The target is Sequestosome-1.

Target sequence: GPHMSLTVKAYLLGKEDAAREIRRFSFCCSPEPEAEAEAAAGPGPCERLLSRVAALFPALRPGGFQAHYRAERGDLVAFSSDEELTMAMSYVKDDIFRIYIKEK

Starting antibody Fv, with each chain numbered sequentially: VH: QITLKESGPTLVKPTQTLTLTCTFSGFSMSTPGMMISWIRQPPGKALEWLASIFRSDLKANNPSLKSRLTVTKDTSKNQVVLTMTNMDPVDTATYYCARSNGRRSPFVPFPIWGQGTLVTVSS VL: DIQMTQSPSSLSTSVGDRVTITCRASQDIRWVLAWYQQKPGKAPKLLIYAASYLRSGVASRFSGSGSGTDFTFTISSLQPEDVATYFCQQGLRFPLTFGQGTKLEIK

Here is the predicted structure of the unmutated complex.
């Protein structure tokens, strides 16, 4: 089953941080937390997530945007690494991971 | 072989500051997705997560302990240091450092633990 | 904060018996749950992650299931070396939290 997947709601922000476009997608994570995972080839979860975002929004180019999550006090915090994604995931509520995309 | 070892004082008086060091080998602080955490266990009680520090120096602290905790890292020495201020007898516990790696998954289990060090807080 | 509640607190059973321990999360943690074994004087040992995935090198008699808020850890045929305390842990949200533990003994 899909219990290793997460619902992502991505907001492409425009002028004054108003949403221009909103997309939803499922994002799957590998369950390997060990040294074998450390040696594994291929992109980590953050790169896979951002590649999916680039593929879903016609206005975006790979590397041409910055993803953010909303921290406890409501401010947008940028993330671009697997470590930062772990922190971003800790703010998930109501089973939907919300990310906010700003074009560079 | 990946190993972690906690070191520091085993006896601390109330109000003093505890400093514990986690020394590790078999991996680099530059390893993508790497996170080192401090977790304690009072005798006969549940484990309590205290703080985490990532390769990138991003940090998370247990809000129940708020400003009492500082976690830092020294990449050149393969060490992570926990500082905990204003120690109290209720803080008596075995303190562990543990490692997780989010390279394949952003979710946090702890496959690798140090042996732990008992810290007693008493007059 | 997400509370993790285990049941039972202790369990005494015979070698060869099936052992079942449950863990309930106070909020939906999807599948982000780990199970640990801890023997006296030792650090916890990760057995199961992502609710149902057996860690490499862990005996196949150990298994896990569940999602959302209700999770089950099973030992299919208890062995003498399985005497330990078992903990669940959610890894979805900081602060990371652990169950209070289940002490398993042999009659």

All structures and binding outcomes described here were predicted by computation, and none was measured in an experiment.

Predicted binding after L:Arg55Asn was weaker than in the starting design (L: and H: mark the antibody's light and heavy chains, and target residues have no prefix). In CDR-L2, the arginine had rested against Glu34 and formed a salt bridge with it. Asparagine is shorter and uncharged, so loss of that pairing was a plausible cause, although the variant could not be placed reliably on the target. The starting design was retained.

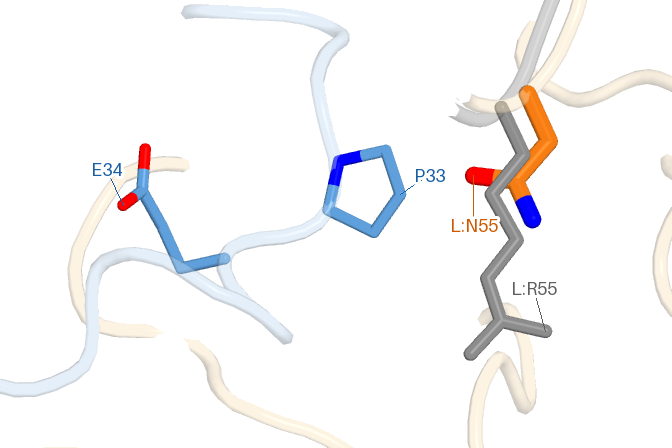
L:Arg55Asn near Pro33 and Glu34, with the old side chain in gray, the new one in orange and target residues in blue. The close-ups each come from a single predicted structure, whose polar contacts are dashed; some don't hold up in repeat predictions, and the text doesn't count them.

When H:Gly102Val was applied, binding was predicted to strengthen greatly. The glycine in CDR-H3 had only grazed Pro45 and Asp82, whereas valine fitted against Asp82, Glu83 and Thr86. Even acidic and polar residues offer carbon surfaces, and the compact, branched side chain probably filled a gap between them. Elsewhere, L:Phe94 gained a backbone hydrogen bond to Ser90, while H:Arg104 lost its salt bridge to Glu32. This variant became the best design so far.

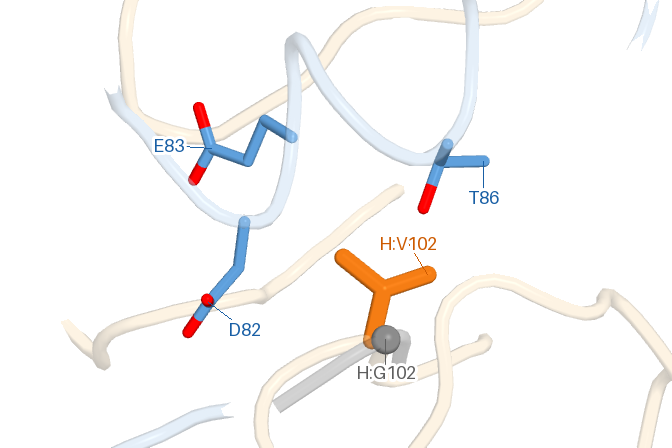
H:Gly102Val with target residues Asp82, Glu83 and Thr86.

Introduced into the best design so far, L:Arg93Ile produced essentially no change in modelled binding. The CDR-L3 arginine had hydrogen-bonded to the backbone of Ser90 and Val92. Isoleucine cannot make those side-chain bonds, but it stayed in contact with Ser90. Gains elsewhere, including the return of the salt bridge between H:Arg104 and Glu32, may have compensated. The mutation was not kept.

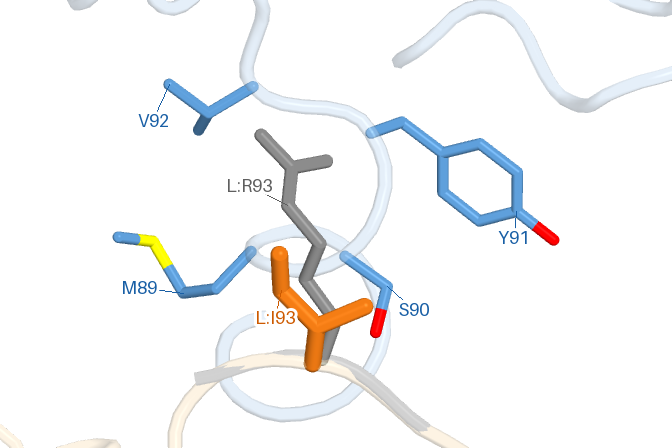
L:Arg93Ile beside the target stretch from Met89 to Val92.

The H:Gly33Phe variant was predicted to underperform the best design so far by a wide margin, and was dropped. This CDR-H1 glycine had lain just within reach of Glu83. An aromatic ring may have crowded the site or disturbed a loop shape that needed glycine, but the modelled complex was too uncertain to show either.

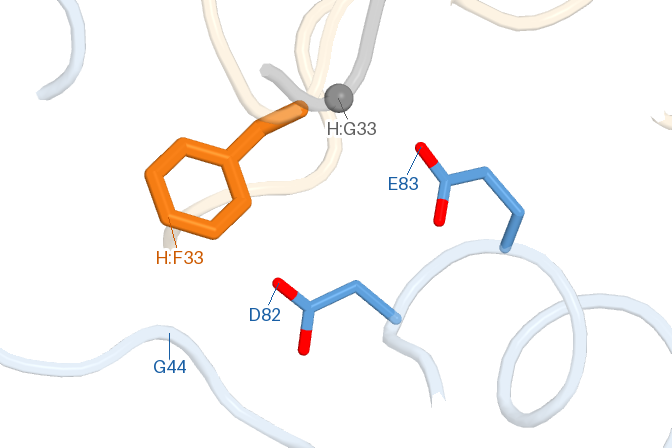
H:Gly33Phe near target residues Gly44, Asp82 and Glu83.

Computed binding after L:Arg30Phe was stronger. In CDR-L1, arginine had made a salt bridge with Asp95 and a hydrogen bond to the backbone of Ser5. Phenylalanine instead lay against Leu6, Val92 and Asp95. Covering the nonpolar leucine and valine was apparently worth more than the polar bonds, which must compete with water at a protein surface. The mutation was carried forward alongside H:Gly102Val.

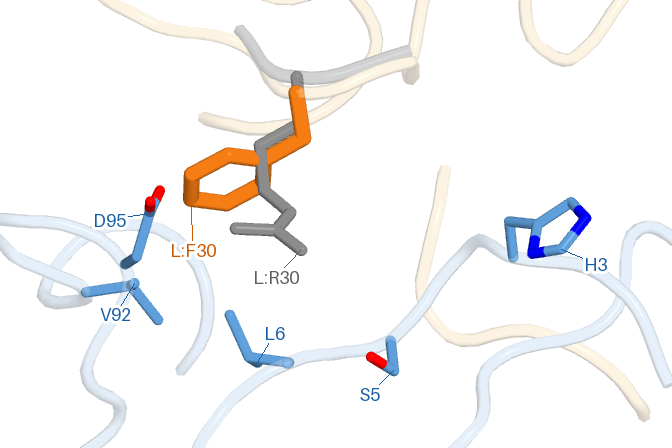
L:Arg30Phe among target residues His3, Ser5, Leu6, Val92 and Asp95.

When the reversion H:Val102Gly was applied, the hold on the target was predicted to weaken. Valine's close fit against Asp82, Glu83 and Thr86 gave way to glancing contact with Pro45 and Asp82. H:Phe54 also lost touch with Met87, and H:Ser56 stopped hydrogen-bonding to Glu83, suggesting that valine helped seat the neighbouring loop. Valine stayed.

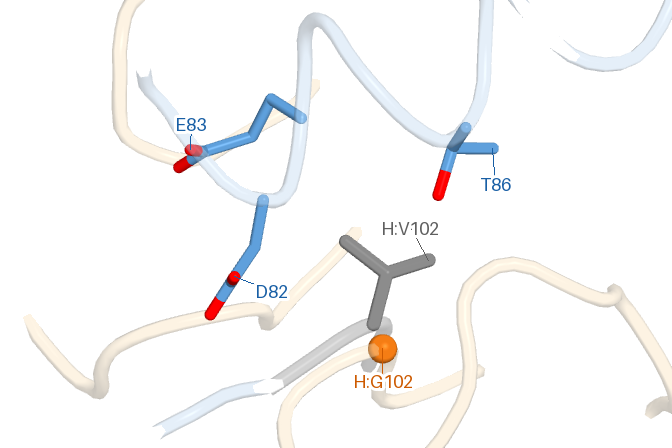
H:Val102Gly with target residues Asp82, Glu83 and Thr86.

Introducing H:Ser56Gly produced no appreciable change in predicted binding. The CDR-H2 serine had hydrogen-bonded to Glu83 through both backbone and side chain, while glycine made no lasting contact. However, Glu83 picked up a bond from the backbone of H:Gly33 and contact with H:Arg55, so other partners may have covered the loss. Serine was retained.

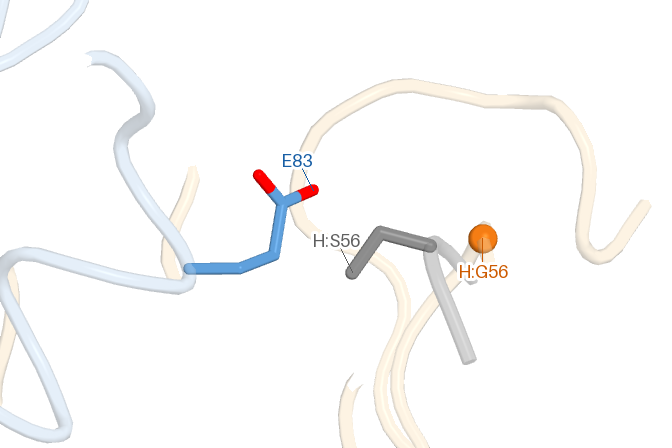
H:Ser56Gly beside target residue Glu83.

The L:Leu92Phe variant outperformed the best design so far in predicted binding. Leucine in CDR-L3 had merely brushed Met89 and Ser90, but the larger ring reached Val92 of the target. Better coverage of this nonpolar side chain probably explained the gain, which came even though H:Leu58 lost contact with Met87. The mutation was kept with H:Gly102Val and L:Arg30Phe.

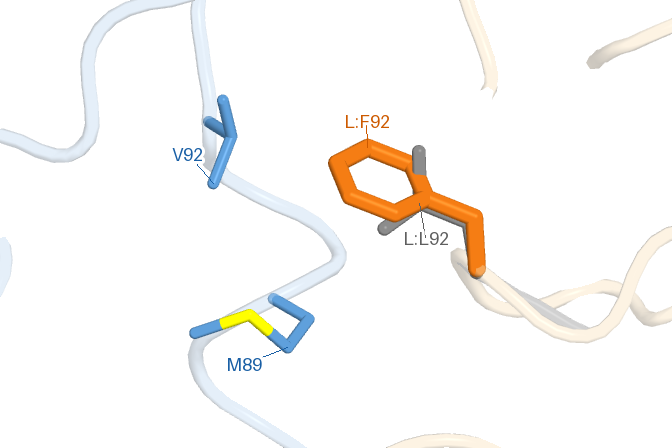
L:Leu92Phe with target residues Met89 and Val92.

Modelled binding after H:Phe54Lys was much weaker. The CDR-H2 phenylalanine had spread across Glu83, Thr86 and Met87. Lysine might seem a natural partner for the glutamate, but a flexible, charged chain is a poor substitute for a broad ring. That explanation remained an inference, since no dependable bound arrangement emerged. The variant was set aside.

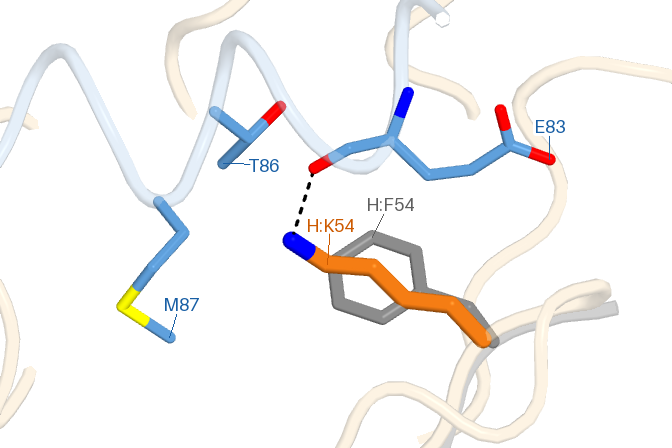
H:Phe54Lys near target residues Glu83, Thr86 and Met87.

With H:Arg99Asn applied, binding was expected to persist almost unchanged. The CDR-H3 arginine had formed salt bridges with Glu34 and Glu38, and asparagine had no consistent contact with the target. Charge pairs can contribute little overall when their attraction only repays the cost of shedding water and immobilizing side chains, which may have been the case here. The mutation was not adopted.

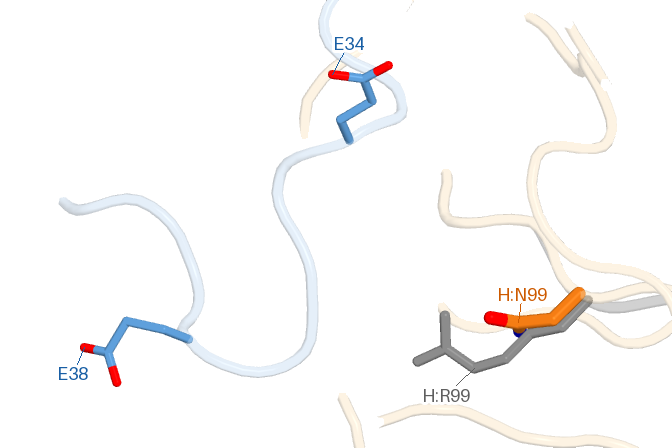
H:Arg99Asn with target residues Glu34 and Glu38.

Placed in the best design so far, L:Trp31His made little difference to computed binding. Tryptophan in CDR-L1 had touched Met4, Ser5 and Cys29, while histidine reached only Met4, which also gained contact with H:Phe107. The smaller aromatic ring seemed sufficient, but it offered no advantage and tryptophan stayed.

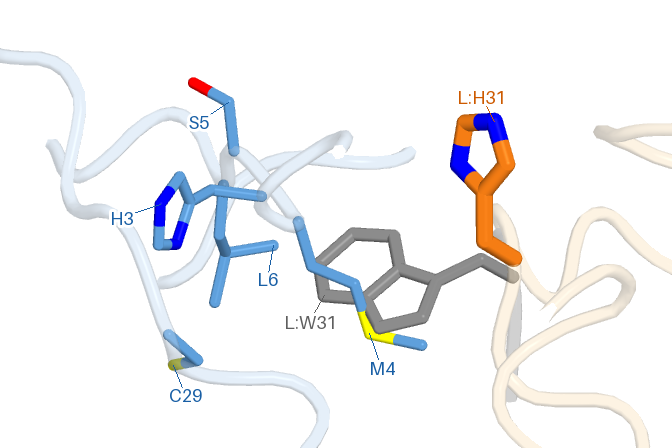
L:Trp31His near target residues His3 through Leu6 and Cys29.

The H:Ser56Tyr variant was predicted to perform like the best design so far. Tyrosine gave up serine's hydrogen bonds to Glu83 and found no stable partner, while H:Arg55 met Glu83 and H:Leu58 regained Met87. Since both glycine and tyrosine were tolerated, this CDR-H2 position appeared to impose little constraint on size. Serine was again retained.

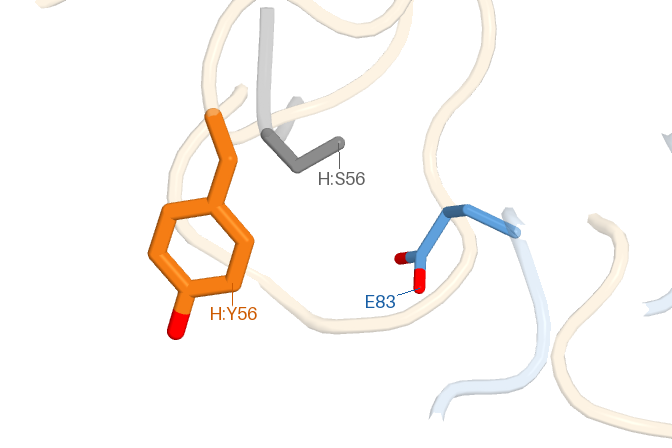
H:Ser56Tyr beside target residue Glu83.

Predicted binding after L:Tyr49Leu was about the same. This framework tyrosine had leaned on Pro31 and Glu32, and leucine settled against Pro31 and Pro33. Either an aromatic or an aliphatic side chain can cover a proline ring, which probably made the exchange an even one. It was not carried forward.

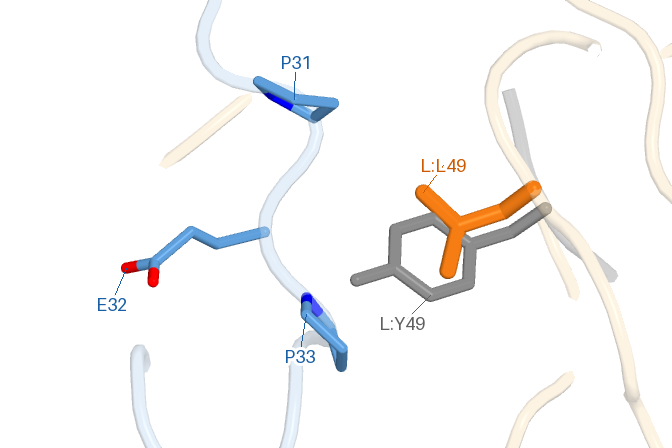
L:Tyr49Leu with target residues Pro31, Glu32 and Pro33.

When H:Gly33Arg was applied, binding was predicted to weaken sharply. Where the CDR-H1 glycine had scarcely reached Glu83, arginine lay against Asp82 and formed a salt bridge. But H:Arg103 lost its own bridge to Asp82, so the new pairing merely replaced an existing one. Together with the phenylalanine result, this suggested that the position needed glycine's small size or backbone freedom. Glycine was kept.

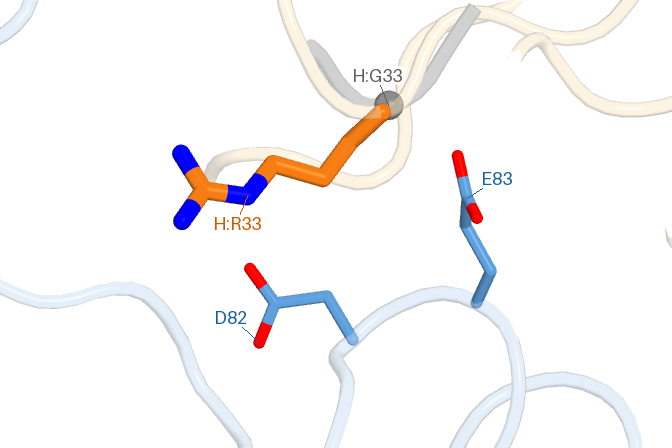
H:Gly33Arg near target residues Asp82 and Glu83.

Introduced into the best design so far, H:Pro106Asn produced a large loss in modelled binding and was discarded. Like proline, asparagine touched Pro45 and Leu85, and it hydrogen-bonded to Thr86 through its side chain where proline had used its backbone. These similar contacts did not explain the loss. Proline may have held CDR-H3 in a shape that positioned the wider interface, since L:Asp28, L:Trp31 and L:Phe94 lost contact with Asp95, Ser5 and Thr86, respectively.

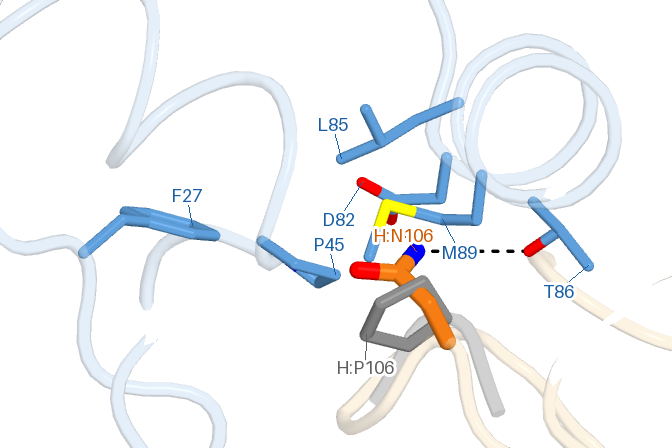
H:Pro106Asn among target residues including Pro45, Leu85, Thr86 and Met89.

The H:Val102His variant fell far short of the best design so far in predicted binding. Valine had nestled against Glu83 and Thr86, whereas histidine only skimmed Pro45, Asp82 and Thr86. The backbone bond from H:Ser56 to Glu83 and the salt bridge from H:Arg99 to Glu38 also disappeared. Glycine had apparently left this CDR-H3 site underfilled, and the larger, more polar histidine seemed unable to fit it. Valine remained.

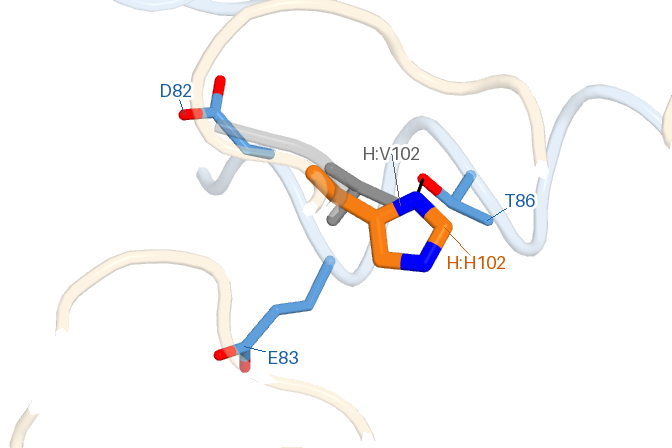
H:Val102His with target residues Asp82, Glu83 and Thr86.

Computed binding after H:Phe54Ser was far weaker. Serine still touched Glu83 but no longer reached Thr86 or Met87, and its CDR-H2 neighbour H:Leu58 came away from Glu83 and Glu84. New contacts elsewhere, with Met4 and Ser30, evidently did not compensate. As with lysine, the likely problem was removal of the broad nonpolar surface that covered the target helix. The mutation was rejected.

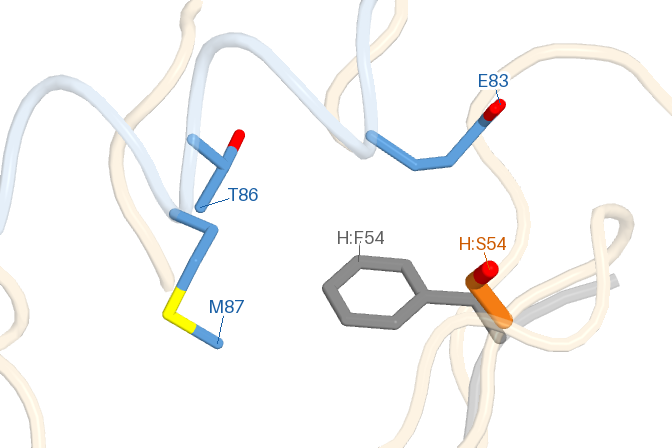
H:Phe54Ser near target residues Glu83, Thr86 and Met87.

The best design overall was H:Gly102Val/L:Arg30Phe/L:Leu92Phe, with predicted binding far stronger than that of the starting design.

Final sequence: VH: QITLKESGPTLVKPTQTLTLTCTFSGFSMSTPGMMISWIRQPPGKALEWLASIFRSDLKANNPSLKSRLTVTKDTSKNQVVLTMTNMDPVDTATYYCARSNVRRSPFVPFPIWGQGTLVTVSS VL: DIQMTQSPSSLSTSVGDRVTITCRASQDIFWVLAWYQQKPGKAPKLLIYAASYLRSGVASRFSGSGSGTDFTFTISSLQPEDVATYFCQQGFRFPLTFGQGTKLEIK

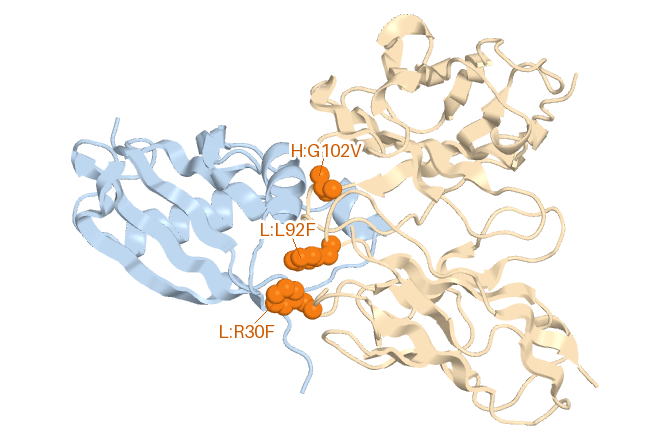
The final complex, with the target in pale blue, the binder in pale orange and the side chains that differ from the start as orange spheres.

Against this target, the predictions favored closely fitting nonpolar side chains, even beside acidic residues. The helix from Asp82 to Ser90 was best served by a broad ring at H:Phe54, a compact branched side chain at H:Val102 and a rigid proline at H:Pro106, with H:Gly33 left small nearby. On the light chain, the preferred residues were aromatic at L:Phe30 and L:Phe92, covering Leu6 and Val92. L:Arg55, initially paired with Glu34, was favored over asparagine.

There was more latitude at H:Ser56, H:Arg99, L:Trp31, L:Tyr49 and L:Arg93, where the replacements tried left predicted binding about the same, even when hydrogen bonds or salt bridges vanished. The predictions argued against adding bulk at H:Gly33, putting polar residues in place of H:Phe54 or H:Pro106, and exchanging H:Val102 for glycine or histidine. They also gave no support to adding positive charge beside Asp82 and Glu83 at the expense of fit.